Side-chain replacements in a minibinder against an archaeal homing endonuclease protein

The target is a homing endonuclease LAGLIDADG domain-containing protein from Archaea.

Target sequence: MSDKNHANSLLNQGYFLGDTSGKTKNLEEKSVFAICSKKIEFTVKFESNEKKKIYRKLKNKNKKFGYEEIMCLMHAVKIYYAINGLIDIAPGFSICCDGFNQRKLTRELQRLLGNKWDSKKFNFQSSLKEMFGKHNIADKLAYEVNKNGKKANLILKEKHFRRLNLF

Starting binder sequence: DREFLKDLPKDVGDPVRGKKISEITPDEMKALIAAAMEAAKKSEKGREVKADVIQLLLNWFAYLLN

Predicted complex (target, then binder):
């Protein structure tokens, strides 16, 4: 396969898949979000100790939010940082909701992206398995980072939430 | 700070040429990624920006964010 076919496949197909490894709603467990096409990838790791610290700060700032709403916001921030470098070049994203309410997750991501939000670019799904198969490339990539020692592109920390003015 | 510009078309890399990677802001890096993709779309006239170059820029974007 020539490098031209490689680039053309990426440019022509265009779409990115997004999926998670690790339980996002469990503060005691790290989680990894992966966004990728066939040749371009970006992964975001969120360690348990940071999840707990950030949860407390978000809860204090949003006292009326329940656990689910805070975890949804934290998940949206992972997605935001995974796609932020890609948003101007990607034709679209198919993203697993990871057990979150699709409308709430979409709202949070829309707020984070601001004027870069384009509803035509996003397809949130409860599972990617039915459309893209059991072993989709994003699921595999997230697993490799979470369980098999592959290095994440970004390790999410308190400063990343501060940059978004979330506390 | 080494060689991340060598695979970019000159007109894509020129705005940041001479800067250390630590001097490039995340917004500038996003602009580079967008410009590199536009160059890739136009590359049928013999100038080519490969997916590997886009990935390299994303890796540096991650570095700036970390």
């Amino acid at each position: 396969m020539s490098d031209k076919n490689h680039a053309n496949s990426l440019l022509n197909q265009g779409y990115f898949l997004g999926d998670t490894s690790g339980k996002t709603k469990n503060l005691e467990e790290k989680s990894v979000f992966a966004i990728c096409s066939k040749k371009i990838e970006f992964t975001v790791k969120f360690e348990s100790n940071e999840k707990k610290k950030i949860y407390r700060k978000l809860k204090n700032k949003n006292k009326k939010f329940g656990y689910e709403e805070i975890m949804c916001l934290m998940h949206a921030v992972k997605i935001y940082y995974a796609i932020n470098g890609l948003i101007d070049i990607a034709p679209g994203f198919s993203i697993c909701c990871d057990g979150f309410n699709q409308r709430k997750l979409t709202r949070e991501l829309q707020r984070l992206l601001g004027n870069k939000w384009d509803s035509k670019k996003f397809n949130f799904q409860s599972s990617l398995k039915e459309m893209f198969g059991k072993h989709n490339i994003a699921d595999k990539l997230a697993y490799e980072v979470n369980k098999n020692g592959k290095k994440a592109n970004l390790i999410l920390k308190e400063k990343h939430f501060r940059r978004l003015n979330l506390f | 700070d080494r060689e991340f510009l060598k695979d970019l078309p000159k007109d894509v890399g020129d705005p940041v040429r001479g800067k250390k990677i630590s001097e490039i802001t995340p917004d500038e890096m996003k602009a580079l990624i967008a410009a590199a993709m536009e160059a890739a779309k136009k590359s049928e006239k013999g100038r080519e920006v490969k997916a590997d170059v886009i990935q390299l820029l994303l890796n540096w974007f991650a570095y700036l964010l970390n």

All structures and outcomes here are computed predictions, and none has been tested by experiment.

Round 1 changes the binder's asparagine 59 to aspartate. Asn59, in helix 4, hydrogen-bonds to the target's Asn153. Is the expected effect on binding a gain, a loss or a wash?

Prediction: A loss, so the starting design remains the current lead. Asp59 keeps the hydrogen bond, but the binder's Ile33 loses its packing against the target's Ile89. Placing a charge beside a neutral partner may carry a cost.

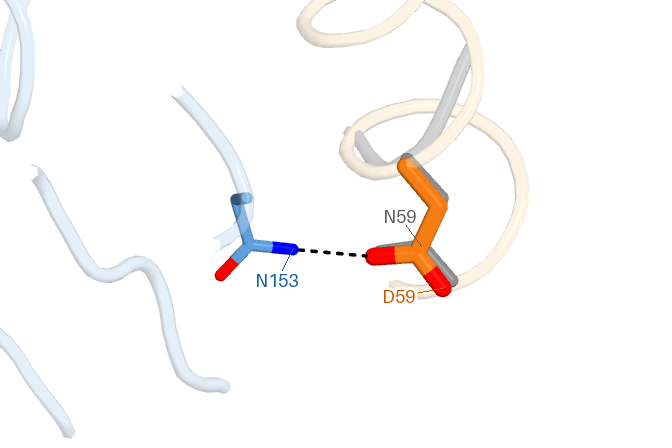
Asparagine 59 to aspartate beside the target's Asn153, with the old side chain in gray, the new one in orange and the target in blue. Each close-up shows one of several predicted models, with close polar atoms joined by dashes; only those that persist from model to model count as bonds in the text.

Round 2 changes alanine 62 to valine in binder helix 4. Ala62 rests against the target's Phe42 and Asn153. Might this variant be expected to bind more poorly?

Prediction: Yes, much more poorly. The binder can no longer be placed reliably on the target. A spot that suits alanine's methyl group probably lacks room for branched valine.

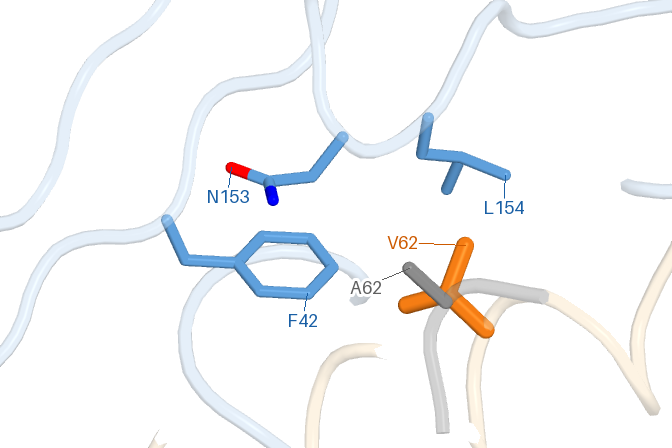
Alanine 62 to valine, with the target's Phe42, Asn153 and Leu154.

Round 3 changes the binder's isoleucine 33 to leucine and leucine 58 to tyrosine. Ile33, in helix 3, touches the target's Ile89, while Leu58, in helix 4, lies against the target's Phe42, Gly85 and Leu86. Would the modelled binder hold on more firmly with these replacements?

Prediction: No, less firmly. Both keep their old partners, and Tyr58 also reaches the target's Ile40 and hydrogen-bonds to the backbone of its Ala82. The binder shifts, however: its Lys30 leaves the target's Asn84 for a salt bridge with Asp88, and its Asn59 loses the bond to the target's Asn153. The larger ring may force this movement, though neither replacement is tested alone.

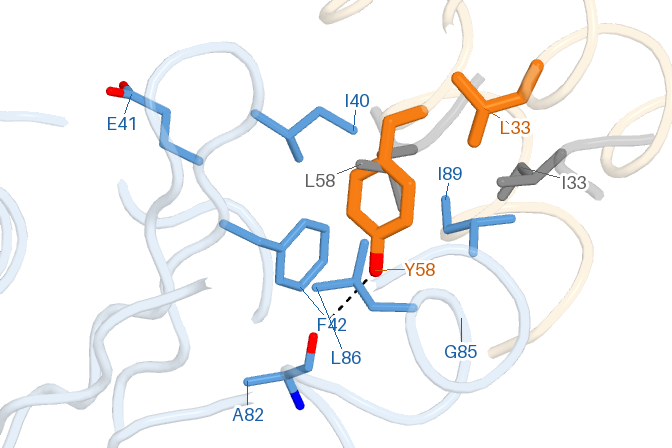
Leucine 58 to tyrosine and isoleucine 33 to leucine, with the target's Ile40, Phe42, Ala82, Leu86 and Ile89.

Round 4 changes glutamine 55 to histidine in binder helix 4. Gln55 lies against the target's Glu41 and hydrogen-bonds to its backbone. Is this replacement predicted to be deleterious to binding?

Prediction: Yes, severely. No dependable bound arrangement emerges. Histidine can form hydrogen bonds, but its rigid ring probably cannot reach the backbone as glutamine's flexible amide does.

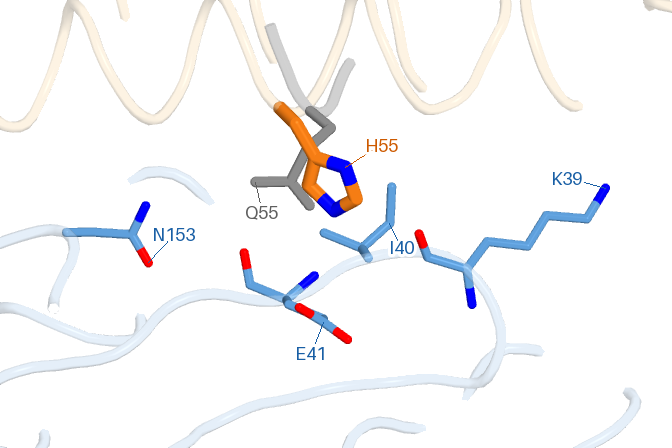
Glutamine 55 to histidine, with the target's Lys39, Ile40, Glu41 and Asn153.

Round 5 changes isoleucine 54 to asparagine and glutamine 55 to methionine. These neighbors in binder helix 4 touch the target's Ile40 and Glu41, respectively. For predicted binding, is the variant an upgrade or a downgrade?

Prediction: A large downgrade, with the binder's placement uncertain. Asparagine puts a polar group at a hydrophobic contact, and methionine cannot reproduce glutamine's hydrogen bond. Either could be responsible.

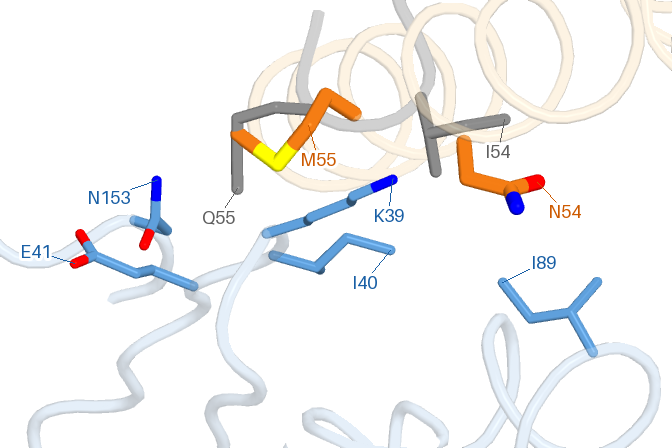
Isoleucine 54 to asparagine and glutamine 55 to methionine, with the target's Lys39, Ile40, Glu41 and Ile89.

Round 6 changes alanine 62 to glutamate and leucine 65 to proline in binder helix 4. Ala62 touches the target's Phe42 and Asn153, and the backbone of Leu65 hydrogen-bonds to the target's His160. Should we expect a gain, a loss or a wash?

Prediction: A heavy loss, leaving no trustworthy model of the complex. Glutamate may crowd a tight site and proline may distort the helix end, but their effects are not separated here.

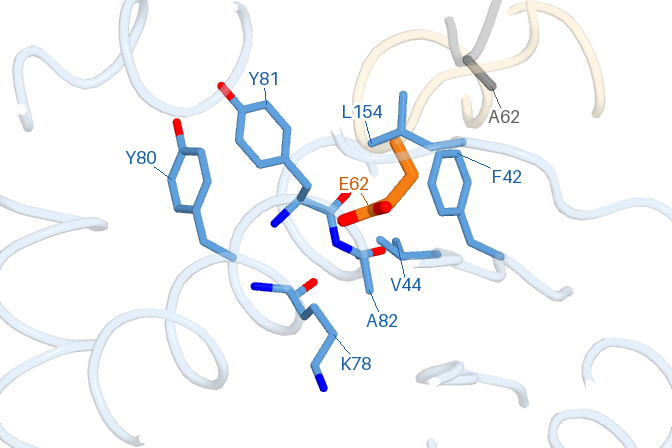
Alanine 62 to glutamate, with the variant overlaid on the earlier design's pose near the target's Phe42, Tyr81, Ala82 and Leu154.

Round 7 changes methionine 37 to lysine in binder helix 3. Met37 leans on the target's Ile89. Might this variant be expected to bind more poorly?

Prediction: No, it should bind better, and it becomes the current lead. Lys37 only grazes Ile89, while the binder's Leu65 gains packing against the target's Leu154 and Arg163. The binder's Lys30 lets go of the target's Asn84, and its Gln55 keeps the hydrogen bond to the target's Glu41 but loses the packing there. A positive charge may suit the target's nearby Asp88, but the contacts do not clearly explain the gain.

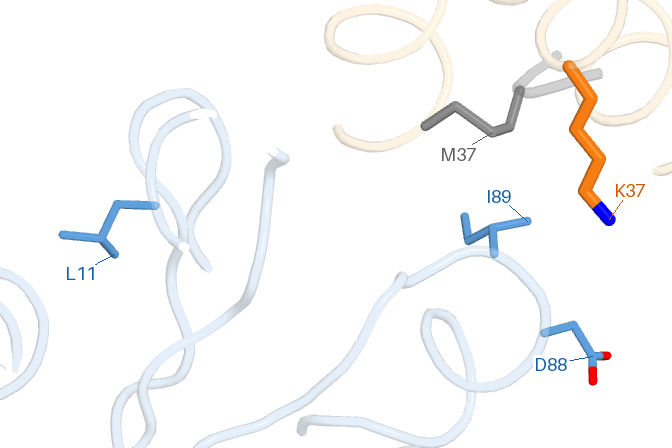
Methionine 37 to lysine, with the target's Leu11, Asp88 and Ile89.

Round 8 changes the binder's lysine 37 to glutamate and leucine 58 to phenylalanine. Lys37 brushes the target's Ile89, and Leu58 sits against the target's Phe42 and Leu86. Would the modelled binder hold on more firmly with this pair?

Prediction: No, far less firmly, and it finds no convincing position. Glutamate might be repelled by the target's Asp88, or the ring might fit leucine's site badly.

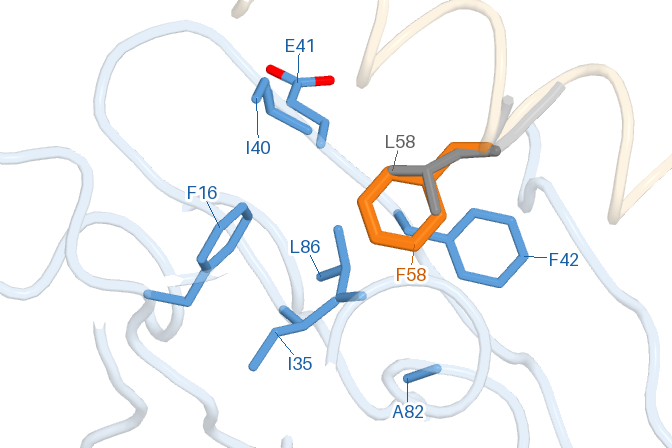
Leucine 58 to phenylalanine, with the target's Phe16, Ile40, Phe42, Ala82 and Leu86.

Round 9 changes glutamate 48 to phenylalanine and alanine 62 to valine in binder helix 4. Glu48 has only glancing contact with the target's Lys39, while Ala62 meets the target's Phe42 and Asn153. Is the pair predicted to be deleterious to binding?

Prediction: Yes, strongly, and the modelled complex is unreliable. Valine alone had this effect in round 2, so it probably suffices here, leaving phenylalanine's effect unknown.

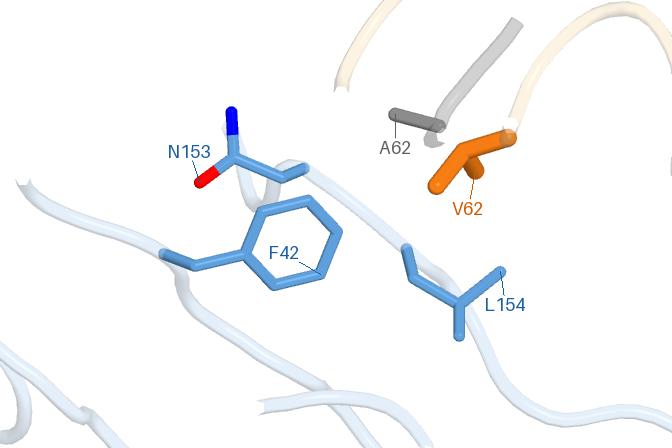
Alanine 62 to valine, beside the target's Phe42, Asn153 and Leu154.

Round 10 changes glutamine 55 to histidine and phenylalanine 61 to leucine in binder helix 4. Gln55 bonds to the backbone of the target's Glu41, and Phe61 covers the target's Gly85. Is this an upgrade or a downgrade in expected binding?

Prediction: A steep downgrade, with no clear docking position. Given round 4, histidine is the likely cause, and little can be learned about the leucine.

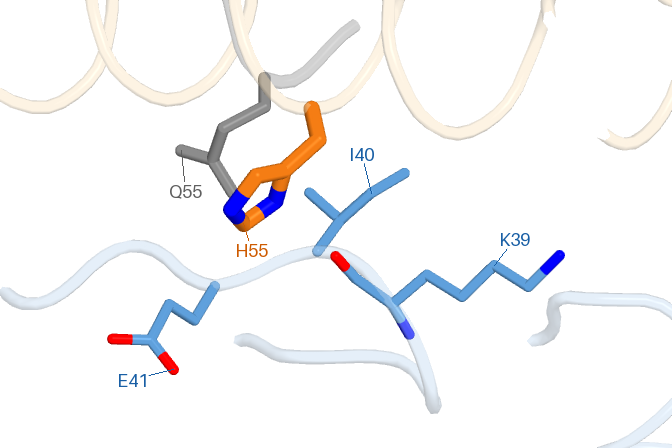
Glutamine 55 to histidine, with the variant overlaid on the earlier design's pose near the target's Lys39, Ile40 and Glu41.

Round 11 changes the binder's glutamine 55 to serine, again at the hydrogen bond to the backbone of the target's Glu41. Is the computed result a gain, a loss or a wash?

Prediction: A large loss, and the binder's position is in doubt. Serine is polar but probably too short. Together with the histidine and methionine variants, this suggests that the site needs both glutamine's reach and its amide.

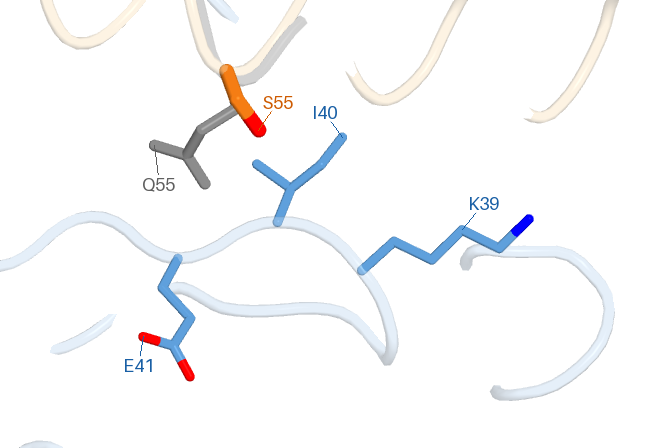
Glutamine 55 to serine, with the target's Lys39, Ile40 and Glu41.

Round 12 changes the binder's leucine 58 to isoleucine. Leu58 nestles against the target's Phe42 and Leu86. Might poorer binding be expected?

Prediction: Yes, far poorer, with no credible bound structure. The two side chains match in size and are both hydrophobic, but isoleucine branches closer to the backbone. Shape seems to matter here, which also fits the setbacks in the tyrosine and phenylalanine variants.

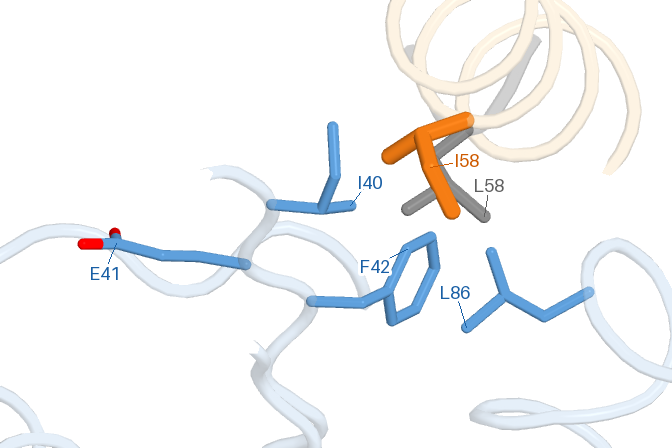
Leucine 58 to isoleucine, with the target's Ile40, Glu41, Phe42 and Leu86.

Round 13 changes leucine 57 to phenylalanine in binder helix 4. Leu57 scarcely reaches the target's Gly85. Would this replacement give the modelled binder a firmer hold?

Prediction: Yes, a firmer one, and Phe57 joins Lys37 in the current lead. The ring settles against Gly85, while the binder's Phe61 loses its packing there. Glycine has no side chain, so a broad ring may cover its exposed backbone better than leucine does.

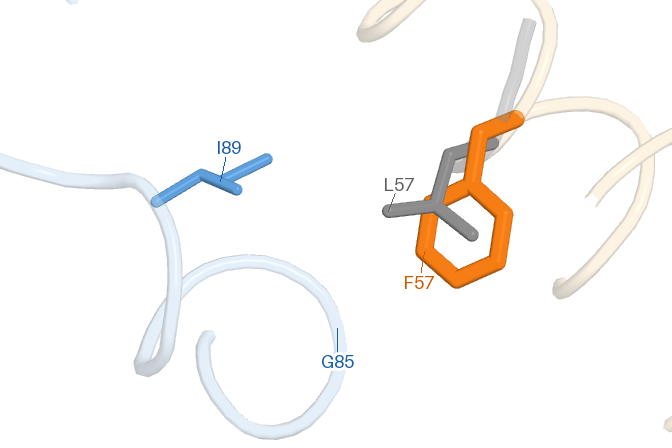
Leucine 57 to phenylalanine, with the target's Gly85 and Ile89.

Round 14 changes the binder's lysine 37 to arginine and lysine 50 to leucine. Lys37 lightly touches the target's Ile89, and Lys50, in helix 4, has no consistent partner on the target. Is the pair expected to be deleterious to binding?

Prediction: Yes, deleterious. Arg37 still only skims Ile89, and Leu50 makes no lasting contact, so the contacts do not explain the decline.

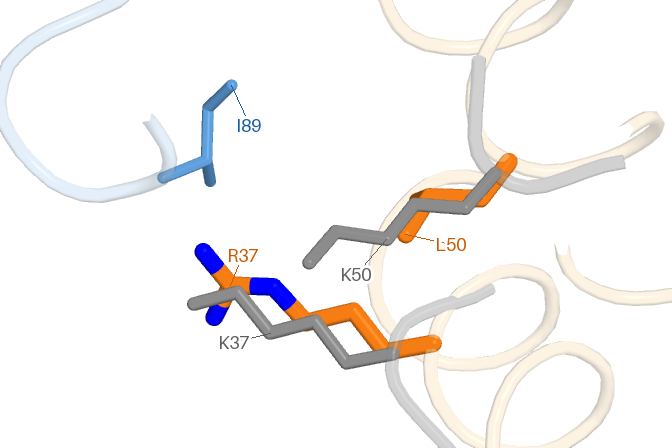
Lysine 37 to arginine and lysine 50 to leucine, with the target's Ile89.

Round 15 changes the binder's lysine 50 to leucine and phenylalanine 61 to lysine. Lys50 has no regular target contact, and Phe61 now just brushes the target's Asn84. For predicted binding, is this an upgrade or a downgrade?

Prediction: Neither; it is a sideways move, and the current lead stays. Leu50 meets the target's Ile89, while Lys61 lies along the target's Phe42 and hydrogen-bonds to the backbone of Tyr81, Ala82 and Asn84. The binder's Ile33 and Phe57 gain packing against the target's Ile89 and Leu86, respectively, and its Leu58 loses the target's Gly85. New contacts need not bring a net gain, and one replacement may be offsetting the other.

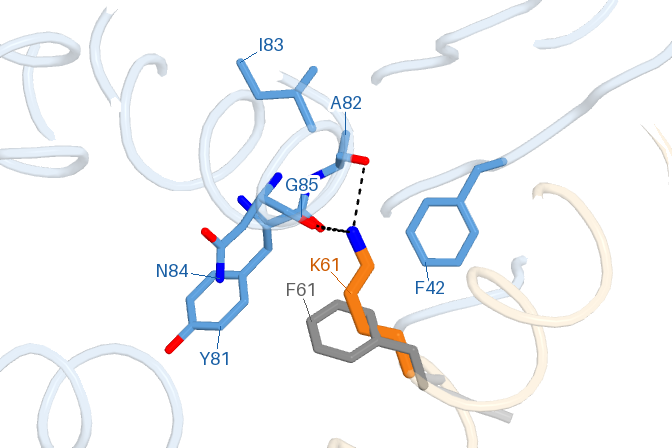
Phenylalanine 61 to lysine, with the target's Phe42, Tyr81, Ala82 and Asn84.

Round 16 changes the binder's alanine 62 to glutamate on its own. Ala62 still rests against the target's Phe42 and Asn153. Should we expect a gain, a loss or a wash?

Prediction: A large loss, with no reliable fit to the target even without the proline of round 6. Since hydrophobic valine and charged glutamate both fare badly, size is the likely shared problem.

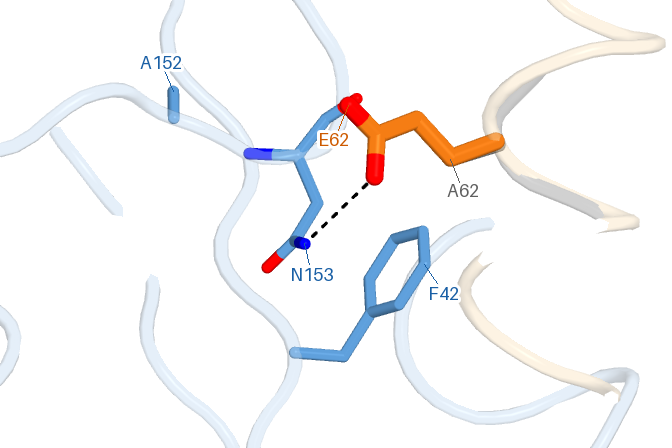
Alanine 62 to glutamate, with the target's Phe42, Ala152 and Asn153.

Round 17 changes the binder's aspartate 7 to histidine and phenylalanine 61 to lysine. Asp7, in helix 1, has no stable target contact, and Phe61 grazes the target's Asn84. Might this variant be expected to bind more poorly?

Prediction: No, it should bind better, and both replacements enter the current lead. His7 finds no steady partner. Lys61 again lies along the target's Phe42 and bonds to the backbone of Tyr81, Ala82 and Asn84, probably capping the carbonyl oxygens at the end of a target helix. The binder's Lys37 and Lys50 now press against the target's Ile89, with Lys50 also bonding to its backbone, while the binder's Leu58 loses the target's Gly85. Comparison with round 15 suggests that Lys61 helps when Lys50 is kept, although a contribution from His7 cannot be excluded.

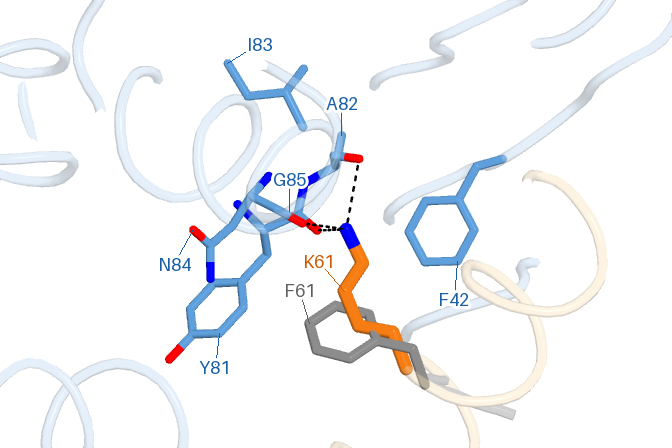
Phenylalanine 61 to lysine, beside the target's Phe42 and Tyr81 through Gly85.

Round 18 changes the binder's lysine 37 to arginine and lysine 50 to arginine. Both lysines touch the target's Ile89, and Lys50 bonds to its backbone. Would the modelled binder hold on more firmly with arginines?

Prediction: No, less firmly. Both still touch Ile89. Arg37 adds packing and a backbone hydrogen bond at the target's Asp88, while Arg50 meets the target's Pro91 and switches its hydrogen bond to the backbone of the target's Gln13. Meanwhile, the binder's Ala51 loses the target's Ile40, and its Gln55 loses the bond to the target's Glu41. Those losses may outweigh the new contacts.

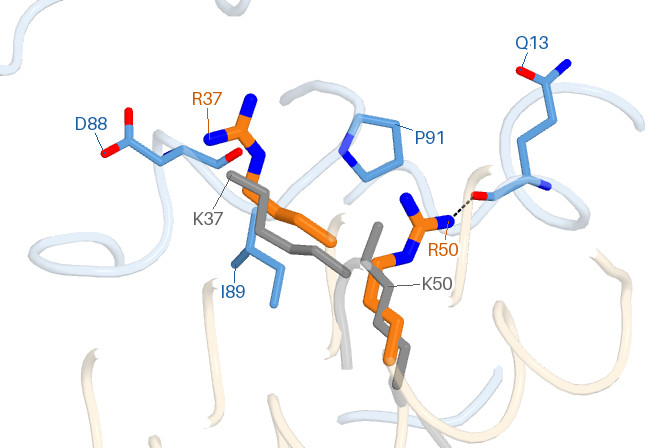
Lysine 37 to arginine and lysine 50 to arginine, with the target's Gln13, Asp88, Ile89 and Pro91.

The best design comes from round 17. It has a confidently modelled interface and is predicted to bind far better than the starting binder. It carries aspartate 7 to histidine, methionine 37 to lysine, leucine 57 to phenylalanine and phenylalanine 61 to lysine.

Final binder sequence: DREFLKHLPKDVGDPVRGKKISEITPDEMKALIAAAKEAAKKSEKGREVKADVIQLFLNWKAYLLN

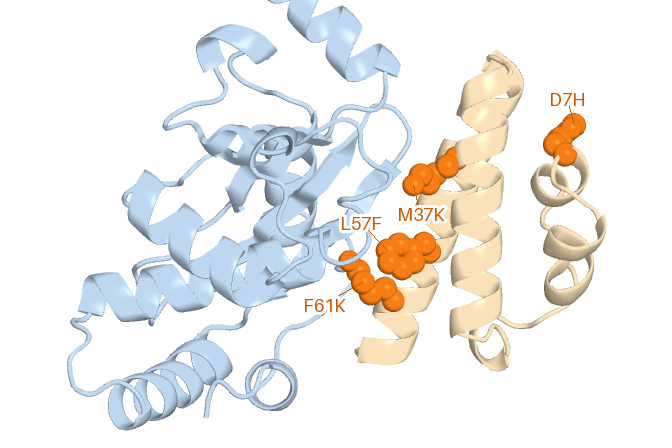
The whole final complex, with the target in pale blue, the binder in pale orange and the side chains that differ from the start as orange spheres.

Against this target, the predictions favor an interface carried by binder helix 4, with closely fitted hydrophobic side chains at its center. These are Ile54 against the target's Ile40 and Ile89, an aromatic ring at 57 over the target's Gly85 and Leu86, leucine at 58 against the target's Phe42 and Leu86, and a small alanine at 62. The binder's Ile33, Ala51 and Leu65 extend this packing.

Around that center, the predictions favor polar side chains that reach the target's backbone: Gln55 for the target's Glu41, Lys50 for its Ile89 and, with Lys50 retained, Lys61 for its Tyr81, Ala82 and Asn84. The binder's Asn66, which is never varied, bonds to the target's backbone at Asn153 and Ile155. At binder position 37, lysine is preferred to methionine.

The clearest things to avoid in the binder are enlarging Ala62, replacing Gln55 and altering the shape of Leu58. Aspartate at 59 and both pairs containing arginine at 37 bring smaller predicted losses.